Student: The target is a GNAT family acetyltransferase from Streptomyces. Its site spans helices, strands and loops, mixing aromatic and charged side chains.

Target sequence: MGHVAVRPAVESEAPSVSRVMADSLRNGYLPLLGKAEVERLVGRYCSLSRIRTEIGAPGSGPGWLGWLVAADPDGDVLGAAAGGVAEAGAGEVYCLCVTADRRREGIGSALLEAMSEQQRDAGARRQLISLHSPRDPLLPFLNRHGFRPSEEKFGGMRYARPL

Starting minibinder, 93 residues: MSVEEKIKEYIKKFKELSEKFKKGPKEEAIKLLDEVMEFMGKSLKYVKENGSEEEFKKLKEIFDKETEELFDIFVSLGFPVVRTQKYAADEFL

Folding the sequences together gives this model.
């Protein structure tokens, strides 16, 4: 386990956030979704312009808390997470990804804890994440962190835990 | 509701959503986004379960195109696209 810091992303890190997300989708979701769907999601969520806008946050609207990165001492981005607090005071986890070769080193847990602290400080009493398949590779991680199925919504299952 | 009716209803809701983001307040537009994406997801699930494979592919292609157009509008307005991850209507259906 190296020295990994979790902190808000800066705009110059947009390419690194894009890369970690794209790698996570390609490495983690290929068996579930196939190449065409994975590349469609990469185009949707990993676009440099979309991520740069999100890190800059000039018109993000209510409840947006931004991107966090997990970085090593050399400044290499190893993981990223994006979140907010939705209407009704629930913390929303929009993205949680860690580079494939650094998983199981606690980086995902550190990102989740930092986001949880932001969400608690903003008044959230529970945390939500949507998964869209019972075979989602993130599900074992969520189970370990106390998430439980809460509600079928938005074409998937929302998982919840207390904060 | 038929496939054609679902397409027409989604396009109508998409237009309304775009106007609310342009005119504000953002809170109302965010609420409408939840509704529009929920409608899309329910529509895709319904047609997958009750329609033909051809009807499902047609609906999904149209919804994918309209969704990407909306997300380009989001970028132009500074609204983070990643907030839409919770809506999985077209990723796993």
């Amino acid at each position: 386990m190296g020295h990994v810091a979790v902190r808000p992303a800066v705009e110059s890190e947009a390419p690194s956030v894009s890369r970690v997300m794209a790698d996570s989708l390609r490495n983690g979701y290929l068996p579930l979704l196939g190449k065409a769907e994975v590349e469609r999601l990469v185009g949707r969520y990993c676009s440099l312009s979309r991520i740069r806008t999100e890190i800059g946050a000039p018109g993000s609207g209510p409840g947006w808390l931004g991107w966090l990165v997990a970085a090593d001492p050399d400044g290499d981005v190893l993981g990223a997470a994006a979140g907010g607090v939705a209407e009704a005071g629930a913390g929303e986890v929009y993205c949680l990804c860690v580079t494939a070769d650094r998983r199981r080193e606690g980086i995902g847990s550190a990102l989740l804890e930092a986001m949880s602290e932001q969400q608690r400080d903003a008044g959230a009493r529970r945390q939500l994440i949507s998964l869209h398949s019972p075979r989602d590779p993130l599900l074992p991680f969520l189970n370990r962190h106390g998430f439980r199925p809460s509600e079928e919504k938005f074409g998937g299952m929302r998982y919840a835990r207390p904060l | 509701m038929s496939v054609e009716e679902k397409i027409k209803e989604y396009i109508k809701k998409f237009k309304e959503l775009s106007e609310k983001f342009k005119k504000g307040p953002k809170e109302e537009a965010i609420k409408l986004l939840d509704e529009v994406m929920e409608f899309m997801g329910k529509s895709l699930k319904y047609v997958k379960e009750n329609g033909s494979e051809e009807e499902f592919k047609k609906l999904k292609e149209i919804f994918d195109k309209e969704t990407e157009e909306l997300f380009d509008i989001f970028v132009s307005l500074g609204f983070p696209v990643v907030r839409t991850q919770k809506y999985a209507a077209d990723e796993f259906l």

How do they fit together?

Tutor: Every structure and binding outcome we discuss is computed, not measured. The binder's fourth helix lies along the target's Tyr45, Trp64, Tyr94 and His132. Its second helix meets target Phe154, and its third faces target Arg44 and Arg50.

Student: Call the best design so far the baseline. The first trial makes the substitutions L77Q and Q85W. Binder Leu77 has no lasting contact; Gln85 rests on target Tyr94 and makes a backbone hydrogen bond to His132. Would this variant outcompete the baseline?

Tutor: No, it is predicted to lose. The binder sits differently, with Gln77 reaching target His132 and Phe154 and Trp85 finding no steady partner. Tryptophan may fit poorly, but either substitution could be responsible.

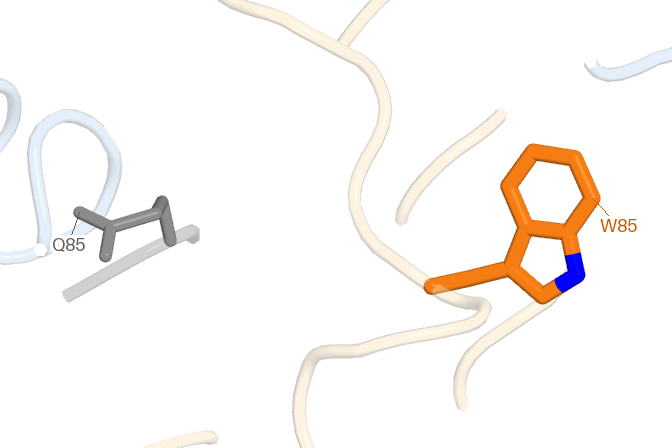
Q85W, with the old binder overlaid on the new pose: old side chain gray, new orange, and target residues blue, though none is close enough here. Dashes in these pictures mark polar contacts in a single prediction; the text counts only contacts that most of the models share.

Student: Next come D72Q and A88Q. Binder Asp72 forms a salt bridge with target Arg50, and Ala88 grazes target His132. In the model, do they tighten or loosen the complex?

Tutor: They loosen it greatly, leaving no reliable placement. Losing the charge pair may contribute, though this trial cannot separate the substitutions.

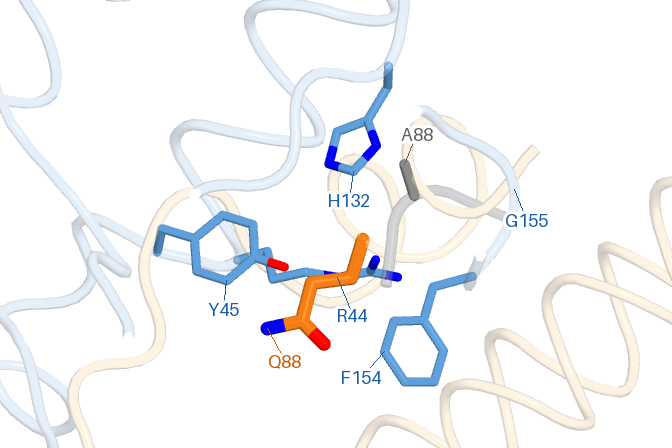
A88Q, overlaid on the earlier pose, near target Tyr45 and His132.

Student: Take E38D and T84L. Binder Glu38 lies against target Lys153 and Phe154, hydrogen-bonding to the latter's backbone; Thr84 bonds to target Tyr45. Is the variant predicted to bind more tightly?

Tutor: Yes, more tightly, and both carry forward. Asp38 keeps the same contacts, while Leu84 makes a backbone hydrogen bond to target Tyr45. The shorter acid may sit better, or leucine may stabilize the fourth helix better than threonine.

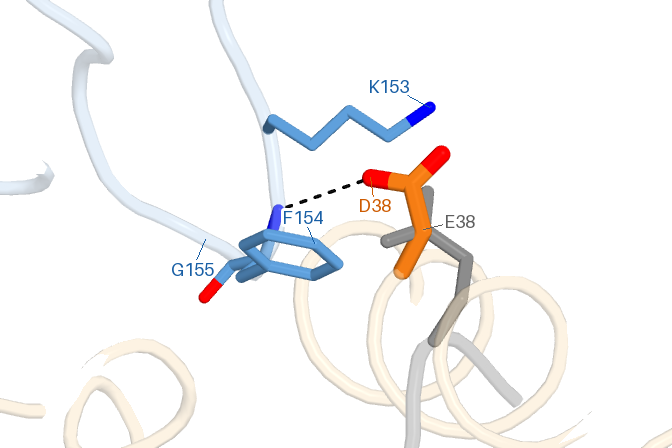
E38D beside target Lys153, Phe154 and Gly155.

Student: With D64Y and P80K, binder Asp64 has no steady partner, and Pro80, in the loop before the fourth helix, leans on target Glu54 and Trp64. Would this outcompete the baseline?

Tutor: No, it is expected to lose badly, and its position becomes uncertain. Proline's rigid ring may shape that loop, although Tyr64 could share the blame.

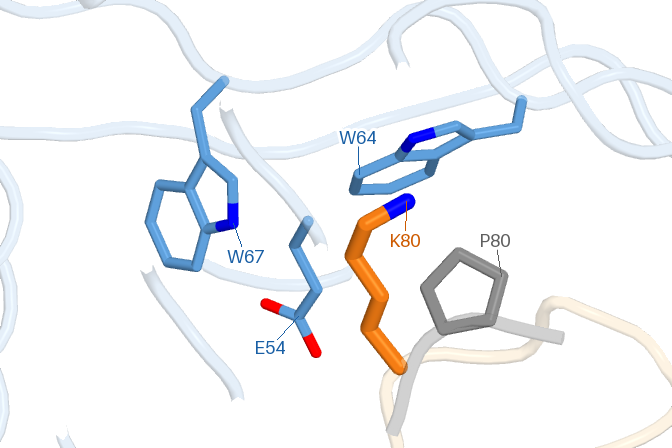
P80K, overlaid on the earlier pose, near target Glu54, Trp64 and Trp67.

Student: Binder Asp90, in the fourth helix, only brushes target Arg40. Does D90L tighten or loosen the modelled complex?

Tutor: It tightens it and joins the baseline. Leu90 settles against target Phe154 and Gly155, and binder Lys86 moves its backbone hydrogen bond from target His132 to Ser130. A nonpolar side chain probably suits that aromatic loop better than an acid.

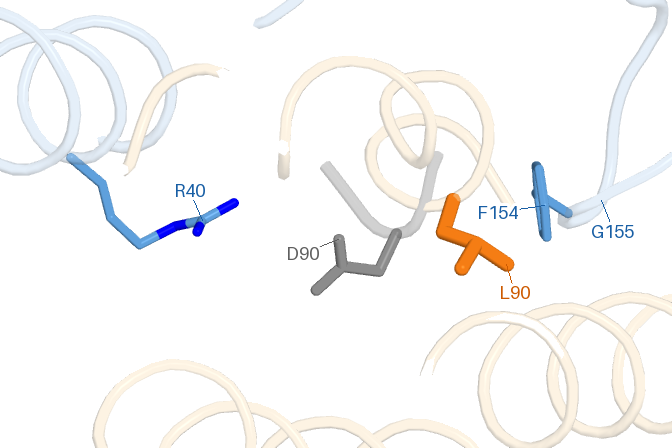
D90L with target Arg40, Phe154 and Gly155.

Student: D38G removes the binder side chain lying against target Lys153 and bonding to Phe154's backbone. Is tighter binding predicted?

Tutor: No, about as tight, so the baseline stays. Gly38 hardly reaches target Phe154, but binder Met37 now meets it, perhaps compensating.

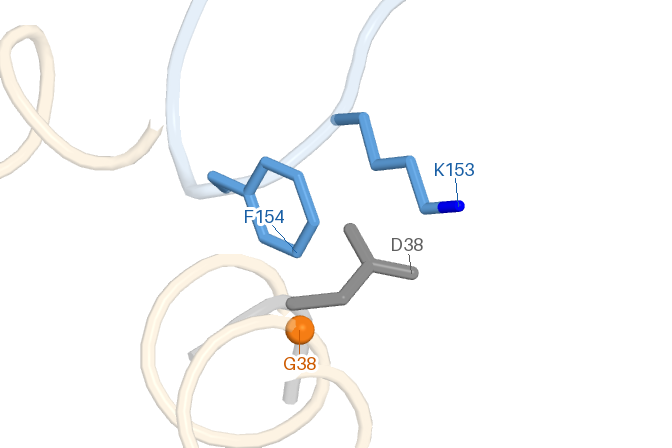
D38G beside target Lys153 and Phe154.

Student: Consider Y87L and L93V. Binder Tyr87 touches target Phe154, and the terminal Leu93 skims target Gly155. Would this outcompete the baseline?

Tutor: No, the prediction has it losing. Leu87 still touches target Phe154, Val93 has no stable contact, and the binder shifts, losing bonds to target Glu152 and Ser130. An aromatic ring at 87 may help seat it, but that substitution is not isolated.

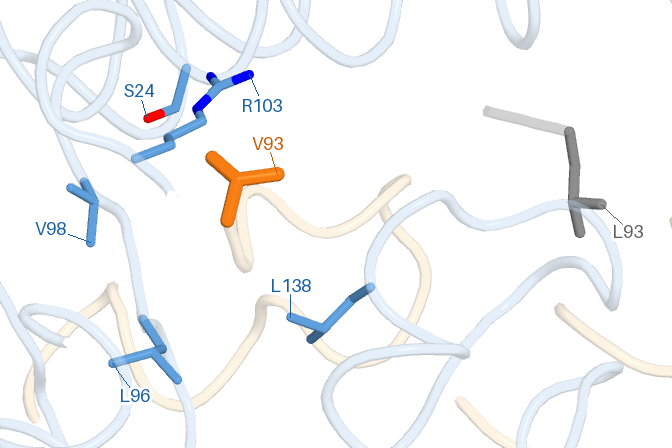
L93V, with the old binder overlaid on the new pose, near target Ser24, Leu96 and Val98.

Student: Binder Ala88 now sits against target His132. Does A88L tighten or loosen the computed complex?

Tutor: Neither, and alanine stays. Leu88 also reaches target Leu41, while binder Gln85 trades target Tyr94 for Tyr45. There seems to be room here, but little reward for filling it.

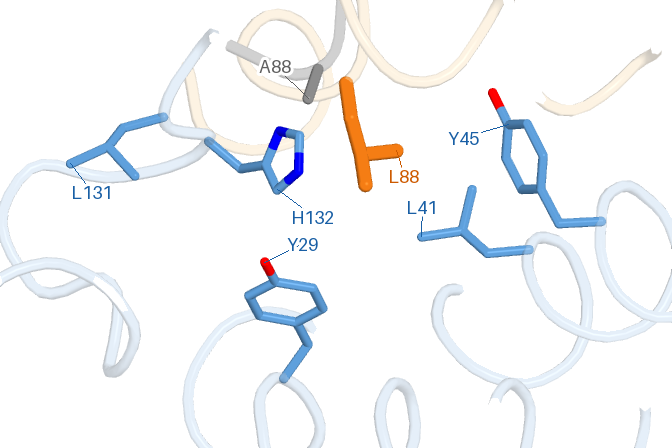
A88L among target Leu41, Tyr45 and His132.

Student: What about A89S and E91Q? Binder Ala89 lightly contacts target Leu131, His132 and the Phe154 loop; Glu91 pairs with target Arg40 and Arg44. Is binding expected to be tighter?

Tutor: No, about the same, so neither is kept. Ser89 hydrogen-bonds to target Leu131's backbone, and Gln91 to target Arg40. These bonds may offset the lost salt bridges.

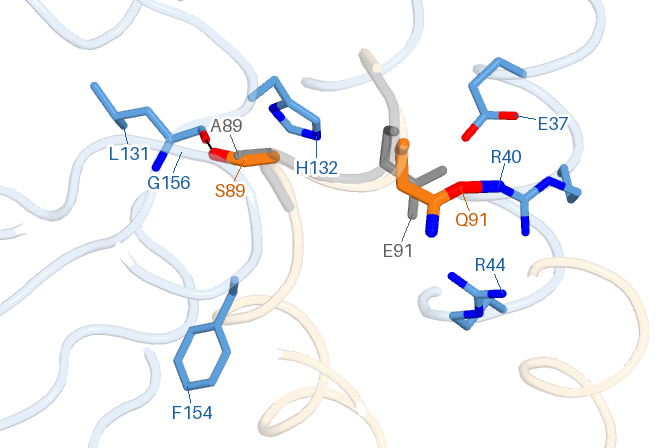
A89S and E91Q with target Arg40, Arg44 and Leu131.

Student: Then D38M and L84E. Binder Asp38 holds target Lys153 and Phe154, while Leu84 just grazes target Tyr45. Would this outcompete the baseline?

Tutor: No, it is predicted to lose heavily, with no dependable pose. Since position 38 tolerates glycine, I suspect the charge introduced at 84, though methionine's bulk is not ruled out.

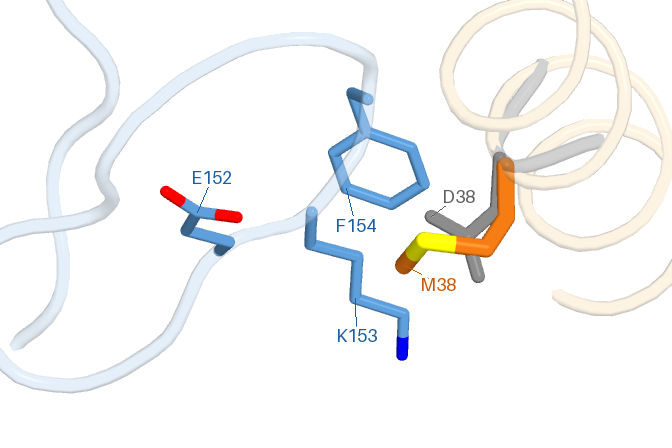
D38M, overlaid on the earlier pose, near target Glu152, Lys153 and Phe154.

Student: Now R83M and Q85R. Binder Arg83 hydrogen-bonds to target Tyr94 and Pro62's backbone; Gln85 touches target Tyr94 and bonds to Tyr45 and Ser130. Do they tighten or loosen the modelled complex?

Tutor: They tighten it, and both enter the baseline. Met83 nestles against target Gly63, Trp64 and Tyr94. Arg85 lies along target Tyr45 and Tyr94 and hydrogen-bonds to His132. Flexible methionine plausibly suits the rings, while arginine offers a long stem and a polar tip. Neither earns the credit alone.

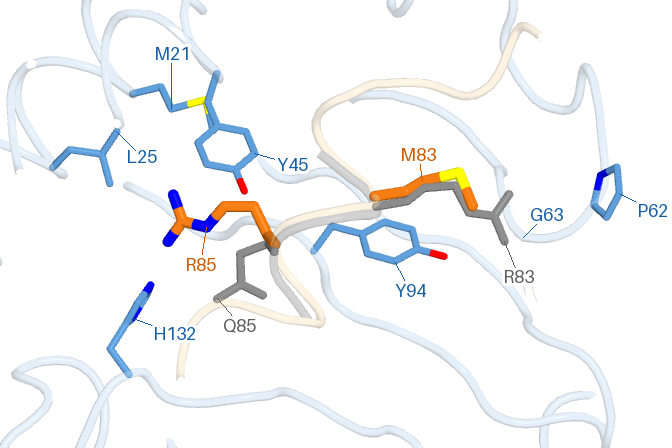
R83M and Q85R among target Tyr45, Gly63, Tyr94 and His132.

Student: R85M and K86Y replace that arginine and binder Lys86, which touches target Phe154 and Arg158 and makes a backbone bond to Ser130. Is tighter binding predicted?

Tutor: No, much weaker, so the baseline holds. Met85 keeps target Tyr45 and a backbone bond to His132 but loses Tyr94. Tyr86 gains target Glu92 and Tyr94, while binder Asp38 loses its hydrogen bond. The new contacts may come at the expense of the overall fit.

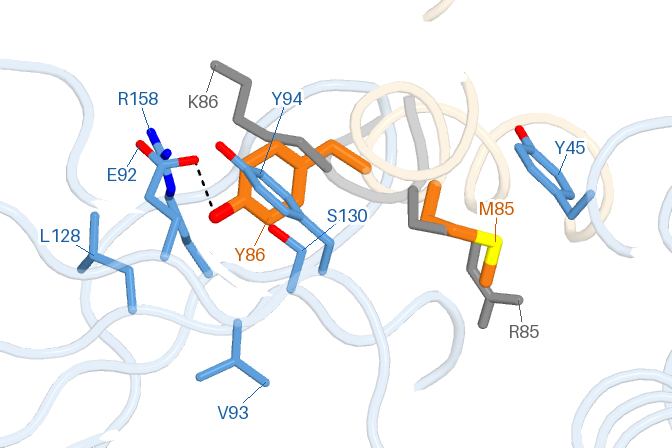
R85M and K86Y with target Tyr45, Glu92, Tyr94 and Arg158.

Student: For V82M and L84Y, binder Val82 contacts target Glu54, Trp64, Trp67 and Ala82, and Leu84 rests on target Tyr45. Would this outcompete the baseline?

Tutor: Plausibly not; the models look evenly matched, and neither is kept. Met82 extends to target Met21 and Cys95, and Tyr84 stays on target Tyr45. Lost contacts with target Pro62 and Gly63 may cancel any gain.

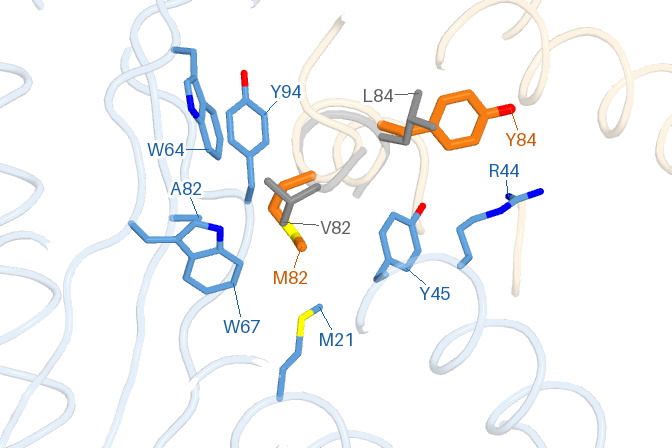
V82M and L84Y among target Met21, Tyr45, Trp64 and Trp67.

Student: Next are V81A and E91I. Binder Val81 touches target Tyr45 and Arg50; Glu91 meets target Leu41, pairs with Arg44 and bonds to Tyr45. Do they tighten or loosen the computed complex?

Tutor: Neither, so the baseline stands. Ala81 retains target Arg50 and its backbone bond to Glu54, while Ile91 lies against target Glu37 and Leu41. Nonpolar contact may replace the lost polar bonds.

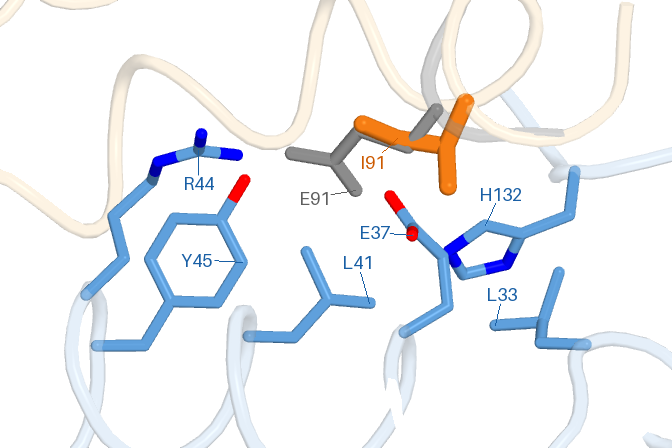
E91I near target Glu37, Leu41, Arg44 and Tyr45.

Student: With G41S and A89H, both old binder residues skim target Phe154 and Gly155, and Ala89 also brushes target Leu131, His132 and Gly156. Is binding expected to be tighter?

Tutor: No, less tight, and both are dropped. Ser41 bonds to target Gly155's backbone; His89 bonds to target His132's backbone and presses on Gly155 and Gly156. The added contacts don't explain the loss, though crowding is possible.

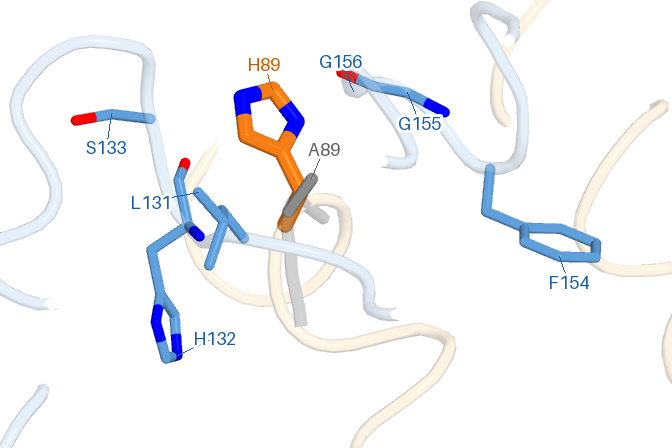
A89H beside target His132, Gly155 and Gly156.

Student: What of A88Q alone, replacing the binder alanine against target His132? Would it outcompete the baseline?

Tutor: Plausibly not; they are predicted to be level, and alanine remains. Gln88 hydrogen-bonds to target Tyr29 and His132, while contacts slip elsewhere. This casts suspicion on D72Q in the earlier pairing, although that baseline differs.

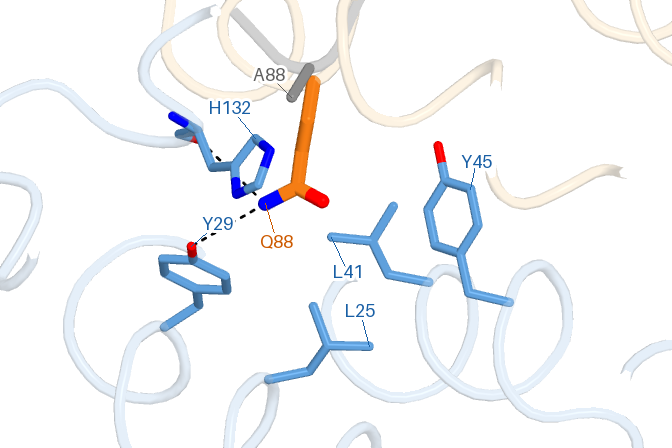
A88Q among target Tyr29, Tyr45 and His132.

Student: Take D38S and F92I. Binder Asp38 holds target Lys153 and Phe154, and Phe92 covers target Leu32, Leu33 and His132. Do they tighten or loosen the modelled complex?

Tutor: Neither, and the baseline is unchanged. Ser38 keeps target Phe154, and Ile92 keeps target Leu33 and His132. Binder Met37 again meets target Phe154, possibly making up for lost contacts.

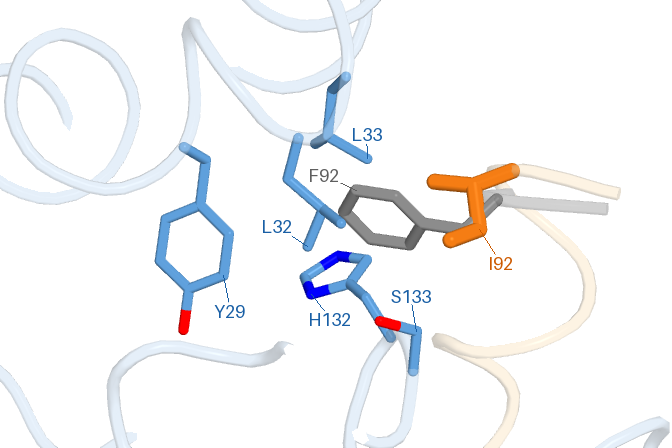
F92I near target Leu32, Leu33 and His132.

Student: Which design ranks best overall?

Tutor: The one carrying E38D, R83M, T84L, Q85R and D90L, predicted to bind far better than the start.

Its sequence: MSVEEKIKEYIKKFKELSEKFKKGPKEEAIKLLDEVMDFMGKSLKYVKENGSEEEFKKLKEIFDKETEELFDIFVSLGFPVVMLRKYAALEFL

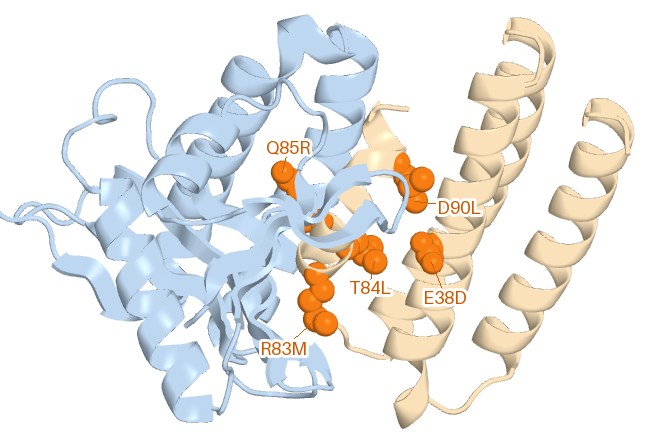
The final complex, target pale blue and binder pale orange, with substituted side chains as orange spheres.

Student: So what does this target want from a binder?

Tutor: The predictions favor a fourth helix presenting nonpolar side chains to the target's rings: Val82 and Met83 at target Trp64, Leu84 at target Tyr45, and Leu90 at target Phe154. Only Leu90's benefit is shown in isolation. They also favor binder Arg85 spanning target Tyr45, Tyr94 and His132, and retaining binder Pro80, Lys86 and Tyr87.

Binder position 38 tolerates small residues, 88 accepts larger ones, and 91 need not be charged. Paired substitutions suggest avoiding lysine at 80, an acid at 84, tryptophan at 85, and added bulk at 41 and 89 together. Extra contacts alone do not ensure better predicted binding, especially when existing ones slip.